A histidine, the first of an adjacent pair on a helix, is the most distinctive residue of this site: its ring can both pack against other side chains and share hydrogen bonds. It belongs to a winged helix-turn-helix domain-containing protein from Methanobrevibacter, and the binder is a nanobody.

Target sequence: MLFDIPLCTIIEDEEISDEELEKLLDELEDLTDEKQDMEIISLLSRSKKRLEVLESLKNENKIPSVISKDINDSSHHISKYLKTLKESGLVVCLNENDKRYRYYSITPKGTKYLNIVKNKK

Starting nanobody: EVQLLESGGGLVQPGGSLRLSCAASGRIDGFDALAWFRQAPGKERELVSEINRGGGTNYADSVKGRFTISRDNSKNTLYLQMNSLKPEDTAVYYCNALVESPEGPVDYWGQGTLVTVSS

Predicted complex (target, then binder):
Amino acid sequence: MLFDIPLCTIIEDEEISDEELEKLLDELEDLTDEKQDMEIISLLSRSKKRLEVLESLKNENKIPSVISKDINDSSHHISKYLKTLKESGLVVCLNENDKRYRYYSITPKGTKYLNIVKNKK
Amino acid sequence: EVQLLESGGGLVQPGGSLRLSCAASGRIDGFDALAWFRQAPGKERELVSEINRGGGTNYADSVKGRFTISRDNSKNTLYLQMNSLKPEDTAVYYCNALVESPEGPVDYWGQGTLVTVSS
Repeated sequence: MLFDIPLCTIIEDEEISDEELEKLLDELEDLTDEKQDMEIISLLSRSKKRLEVLESLKNENKIPSVISKDINDSSHHISKYLKTLKESGLVVCLNENDKRYRYYSITPKGTKYLNIVKNKK
Repeated sequence: EVQLLESGGGLVQPGGSLRLSCAASGRIDGFDALAWFRQAPGKERELVSEINRGGGTNYADSVKGRFTISRDNSKNTLYLQMNSLKPEDTAVYYCNALVESPEGPVDYWGQGTLVTVSS
């Protein structure tokens, strides 16, 4: 009744080599990167304000009230945009010695996608 | 936890005025922004006005020139002066405080006060 199981087990073991496993892991990594690219591009393309926030941070770190002035939007809206940008890895919140102020910085990933979306003309 | 308590809502005729107040349990100079939001029946909650830590103010286009946000740190109170009220200003008005943290922004909300503008 169970005599076929050992043969199937041996065949399954022979089907998985170290090279095949490494190739499969590389393919999964590529698919994950492609999905992330599509999600980030969609996020930025659907929201001019989030793109403006990234541009505001392009050359210097800023607190939300300065970003608010730069793009003429409320600090409440800016903080909401920053949260979604941070969740996507496009900005980081810096820990400063003065805990009353939270500076934000664009990440290398944020710069990459900012350039991609701006160059889609 | 921060507690916010609104007052000053009521029934007013078109063209009238009301002043909303929001008393805070935490110091209002410790928040990154203070704001008034409103929600009319069947509509989404919208930002009406904000005053941030840097002293910058923002107003929804529909209320510019009619509404004025202010704060009094000595009384730990946020105000909204509403002049030239219109029926479309009818809504529940909410006080809001925004606090930035390394983990992201945190909103604190009051329970709301009803403003009705009707003939």

All structures and effects on binding described here are computed, not measured. Numbering runs sequentially along each chain, without an antibody scheme. Each variant is made from the baseline, the best design up to that point, and compared with it. The first baseline is the starting nanobody, which has no reliable modelled position on the target.

## Variant 1: A33T

A33T adds a branched, hydroxyl-bearing side chain in CDR1, where the alanine has no established contacts. The mutation is expected to reduce affinity and is dropped. Neither design docks convincingly, so the comparison is uncertain and has no structural explanation.

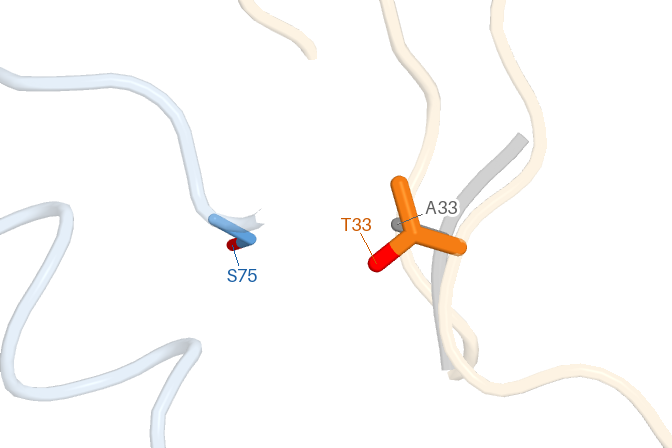
A33T near target S75, with the old side chain in gray, the new one in orange and the target in blue. These views use one predicted model apiece and draw its polar contacts as dashes; the text counts only contacts that most of the models share.

## Variant 2: N52H

In CDR2, N52H replaces an amide, as yet without known partners, with a larger ring. Affinity is expected to fall, and asparagine stays. The nanobody still lacks a dependable position, leaving the cause open.

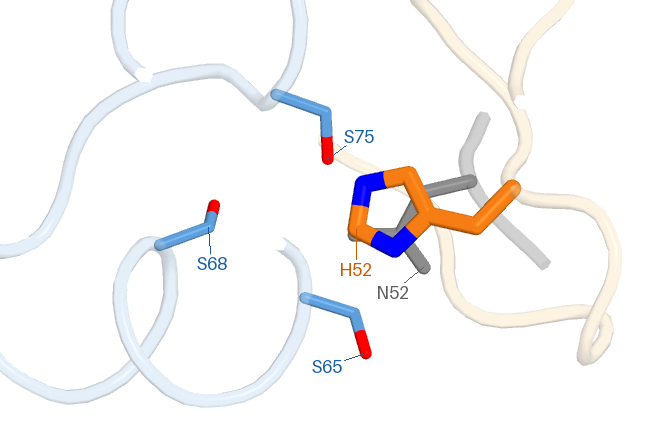
N52H with target S65, S68 and S75.

## Variant 3: P102D

P102D trades a rigid CDR3 proline, with no assignable contacts, for an acid. This is expected to reduce affinity and is not kept. Losing proline may loosen the loop, but no trustworthy complex is available to support that idea.

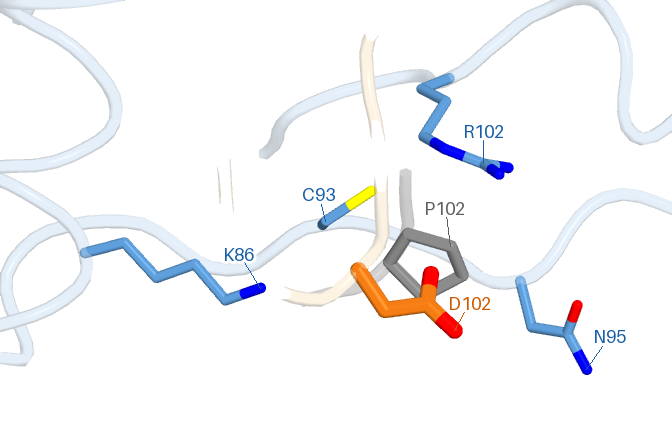
P102D with target K86, C93, N95 and R102.

## Variant 4: N52D and S101D

These mutations put negative charges in CDR2 and CDR3, at positions with no defined contacts. The pair is expected to reduce affinity, so the baseline stands. Docking remains unresolved, and neither aspartate can be singled out.

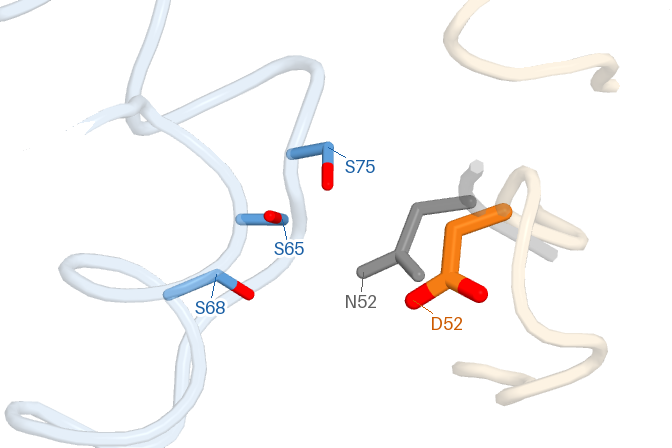
N52D with target S65, S68 and S75.

## Variant 5: N96W

At the base of CDR3, N96W exchanges a small polar residue of unknown role for the largest aromatic one. Lower affinity is predicted, and the mutation is discarded. The added bulk brings no settled interface that could explain the result.

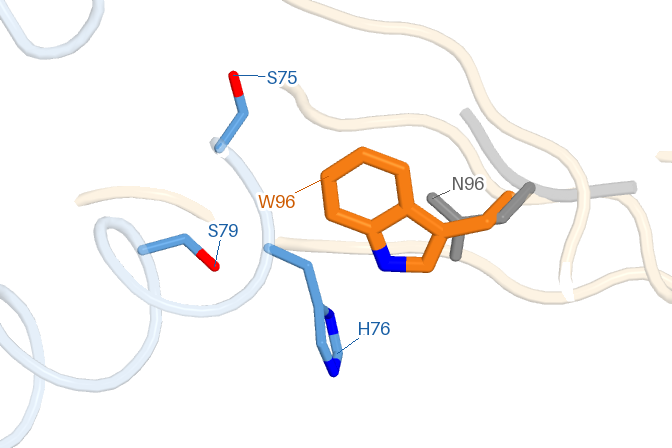
N96W with target S75, H76 and S79.

## Variant 6: D32G

D32G removes a CDR1 acid that has no identified partner. It is expected to reduce affinity and is set aside. Glycine allows more backbone motion, but with both complexes uncertain, the reason is unknown.

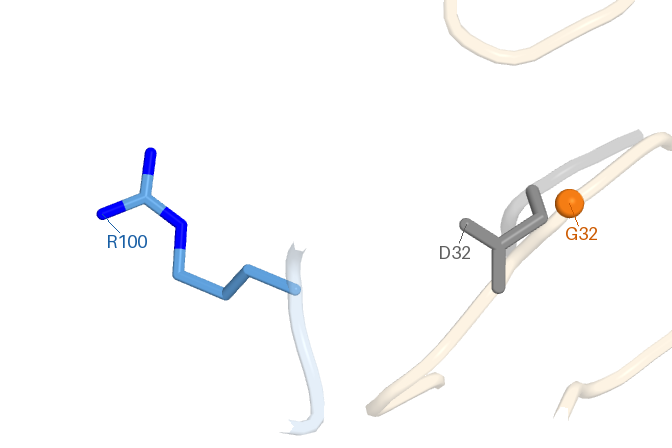
D32G with target R100.

## Variant 7: E100T and P102D

In CDR3, E100T removes an acid while P102D adds one; neither original residue has reliable contacts. Together they are expected to reduce affinity, and the starting design remains the baseline. This variant also finds no secure placement, so it says little about threonine itself.

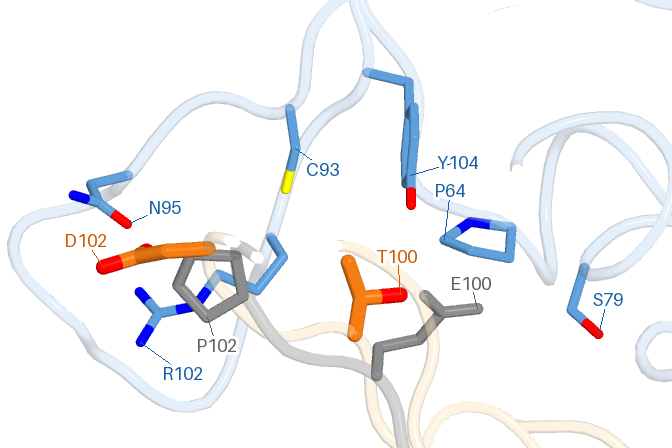
E100T and P102D with target P64, S79, C93 and R102.

## Variant 8: E100Y and S101E

E100Y and S101E introduce an aromatic ring and shift the negative charge one step along CDR3. Neither old residue has defined contacts. The combination is expected to enhance affinity and becomes the baseline.

A credible complex now appears. Binder Y100 rests against target P64, S79, L82, R102 and Y104. It hydrogen-bonds to the backbone of target S79, and its own backbone bonds to target R102, which binder E101 just reaches. The ring plausibly suits this partly nonpolar patch better than an acid does, although the mutations share the credit.

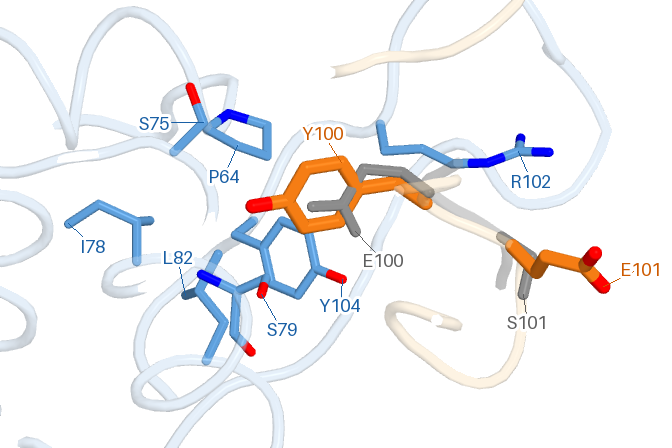
E100Y and S101E with target P64, S79, L82, R102 and Y104.

## Variant 9: Y100I

Y100I substitutes a compact, branched hydrocarbon for the tyrosine lying across target P64, S79, L82, R102 and Y104. Affinity is expected to rise, and isoleucine is carried forward.

Binder I100 still packs against target P64 and S79 and keeps its backbone bond to target R102. Binder E50 gains packing on target H76, and binder P102 on target C93, while binder L98 and P105 lose packing on target S79 and K83, respectively. The smaller residue may let the nanobody seat itself better, even though it touches less of the target.

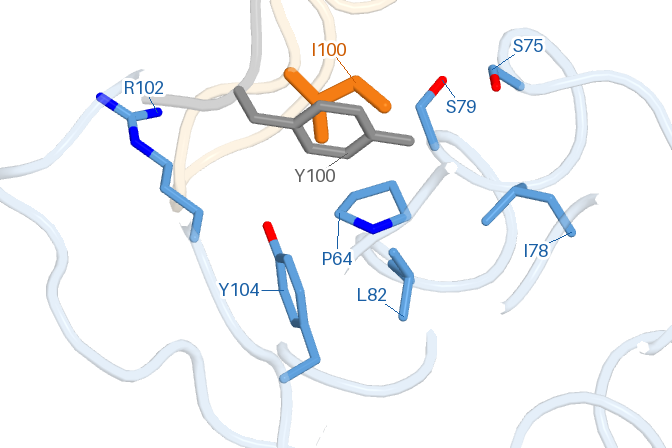
Y100I with target P64, S79, L82, R102 and Y104.

## Variant 10: I100T and E101W

I100T makes the residue against target P64 and S79 smaller and more polar. E101W replaces a glutamate that, in this baseline, forms a salt bridge with target R102. The pair is expected to reduce affinity sharply and is rejected. The complex loses its defined arrangement, perhaps through poorer nonpolar packing, the missing charge pair or the bulk of tryptophan; these cannot be separated.

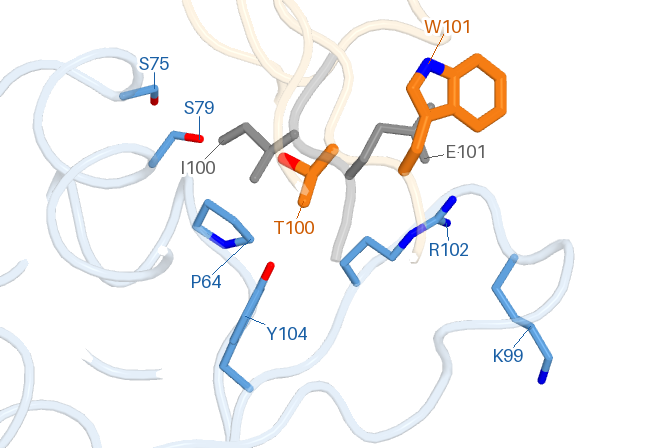
I100T and E101W with target P64, S79 and R102.

## Variant 11: E50S and N52Q

E50S shortens a CDR2 glutamate that lies along target S74, S75 and H76, hydrogen-bonding to H76 and to the backbone of S75 and H76. N52Q lengthens the amide bonded to target S68 and S75. A large drop in affinity is expected, and neither mutation is kept.

No dependable docking survives. Serine is probably too short to replace the glutamate, and glutamine may overshoot its partners, but either could be responsible.

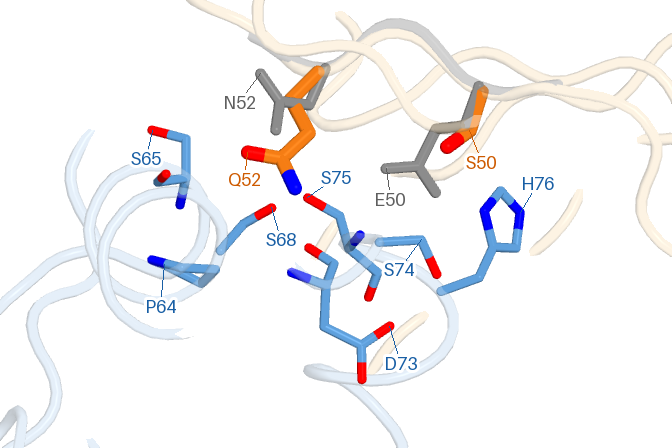
E50S and N52Q, laid onto the baseline's pose, with target S68, S74, S75 and H76.

## Variant 12: A33P

A33P places proline where the CDR1 alanine now grazes target S75 and H76. This is expected to reduce affinity greatly, so alanine stays. The nanobody no longer holds a clear position. So light a contact hardly explains that; proline may instead distort the backbone or crowd a spot where threonine was also disfavored.

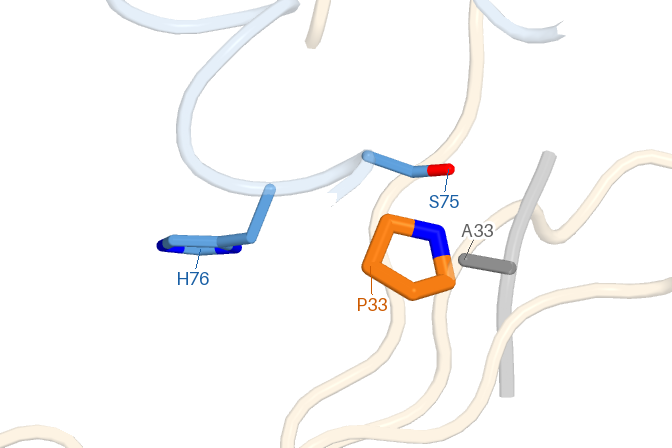
A33P with target S75 and H76.

## Variant 13: R53I

R53I removes a positive CDR2 side chain that brushes target K99 and R100. The mutation is expected to enhance affinity and joins the baseline. Isoleucine makes only glancing contact with target S65, while the backbone of binder P102 gains a hydrogen bond to target K86. With so little new packing, a likely benefit is relief of repulsion between like charges.

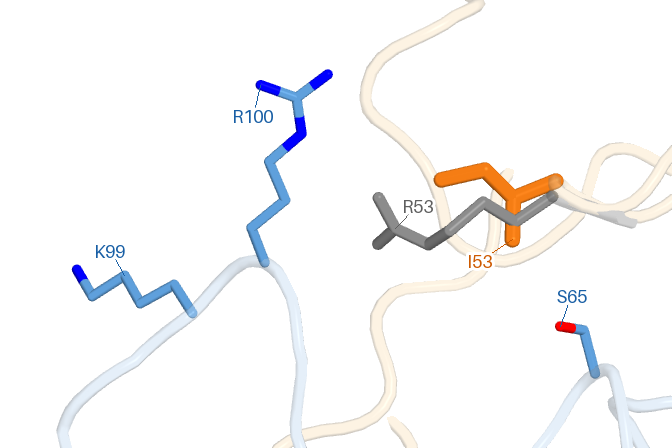
R53I with target S65, K99 and R100.

## Variant 14: N58Y

N58Y puts an aromatic ring in place of a CDR2 asparagine resting on target S74. Higher affinity is expected, and the baseline takes on the tyrosine. It covers target D73, S74 and H77, although binder E50 and N96 lose packing against target H76. A broad ring with a polar tip probably suits this polar loop and the nearby histidine well enough to outweigh those losses.

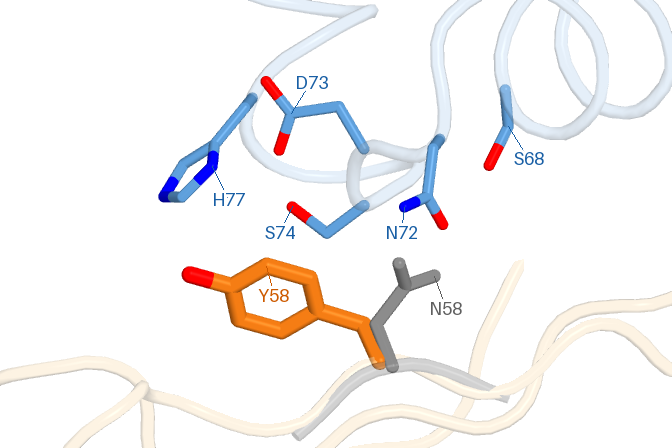
N58Y with target D73, S74 and H77.

## Variant 15: N52G

N52G deletes the side chain that hydrogen-bonds to target S68 and S75. Affinity is expected to fall steeply, and asparagine is retained. Glycine makes no persistent contact, and a new bond from binder E50 to target S75 evidently does not compensate. An amide of the right length seems to matter here, consistent with the histidine, aspartate and glutamine variants, though those were less clear tests.

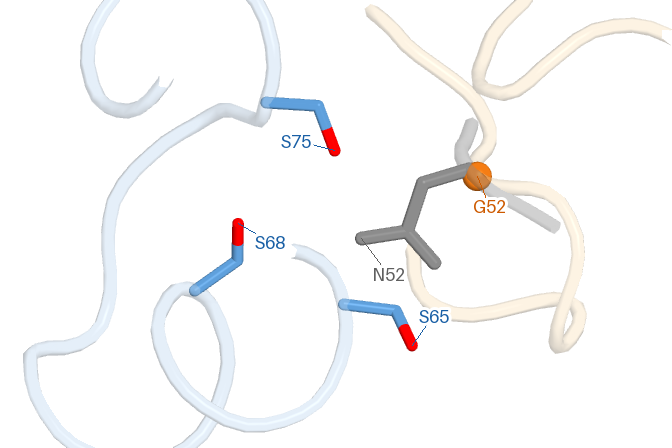
N52G with target S65, S68 and S75.

## Variant 16: I100E

I100E restores the original glutamate in place of the isoleucine packed against target P64 and S79. It is expected to reduce affinity by a wide margin and is dropped.

The glutamate lies against target P64 and R102 and hydrogen-bonds to target S79, while binder N96 regains packing on target H76. However, the backbone bond to target R102 disappears. That loss, and the cost of partly burying a charge, may outweigh the new contacts.

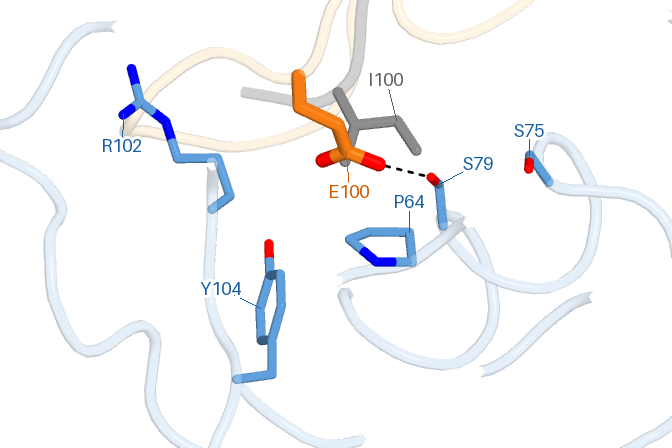
I100E with target P64, S79 and R102.

## Variant 17: G30D

G30D adds an acid at a CDR1 glycine that has no lasting contact with the target. Affinity is expected to stay about the same, and the baseline is unchanged. The aspartate only skims target R100; such an exposed encounter between opposite charges is probably worth little in water.

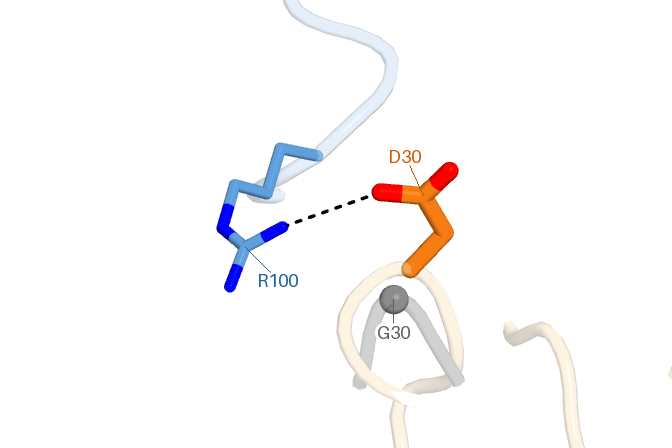
G30D with target R100.

## Variant 18: D107L

D107L replaces a CDR3 aspartate, hydrogen-bonded to target H76, with a nonpolar residue of similar size. A major reduction in affinity is expected, so aspartate stays. The modelled complex becomes unreliable. Leucine cannot accept a hydrogen bond, which suggests that this link to the histidine helps hold the nanobody in place.

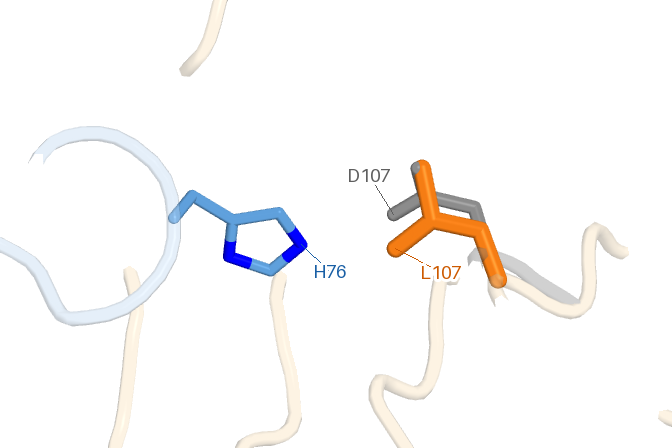
D107L, laid onto the baseline's pose, with target H76.

## Variant 19: G54R and I100L

G54R adds a long, positive side chain at a CDR2 glycine that lightly touches target S65. I100L moves the branch point of the residue packed against target P64 and S79. Together they are expected to reduce affinity strongly, and both are discarded.

Binder R54 packs on target S65. Binder L100 keeps the contact with target P64 and the backbone bond to target R102, but loses target S79. Binder E50 and N96 gain packing on target H76, and the hydrogen bond to target S75 passes from binder N52 to E50. Either mutation could have shifted the fit.

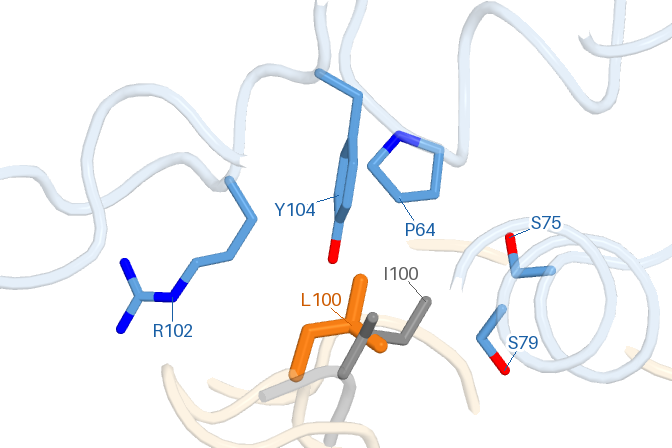
I100L with target P64, S79 and R102.

## What the target favors

The best design is variant 14, which carries R53I, N58Y, E100I and S101E. It has a confidently modelled interface and is expected to bind far more strongly than the start.

Final nanobody: EVQLLESGGGLVQPGGSLRLSCAASGRIDGFDALAWFRQAPGKERELVSEINIGGGTYYADSVKGRFTISRDNSKNTLYLQMNSLKPEDTAVYYCNALVIEPEGPVDYWGQGTLVTVSS

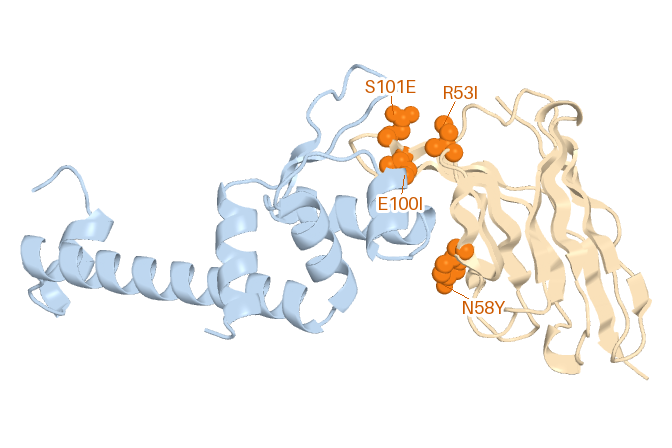
The final complex, with the target in pale blue, the binder in pale orange and side chains that differ from the start as orange spheres.

The predictions favor surrounding target H76 with both polar and nonpolar partners. Binder E50, N96 and D107 hydrogen-bond to it, while binder F37 and L98 pack against it. Alongside, they favor a short amide at binder position 52 to bridge target S68 and S75, and a tyrosine at 58 to cover target D73, S74 and H77, the last also met by binder L47.

In CDR3, the preferred residue at position 100 is isoleucine, compact and nonpolar against target P64 and S79, with its backbone bonded to target R102. Binder E101 pairs with that arginine, though it was never tested alone. Binder P102 rests on target C93, E96 and R102, and binder P105 on target S79.

The predictions argue against a positive charge at binder position 53, near target K99 and R100, and against an acid at 100 or proline at 33. Above all, they favor preserving the polar side chains that meet target S68, S75 and H76.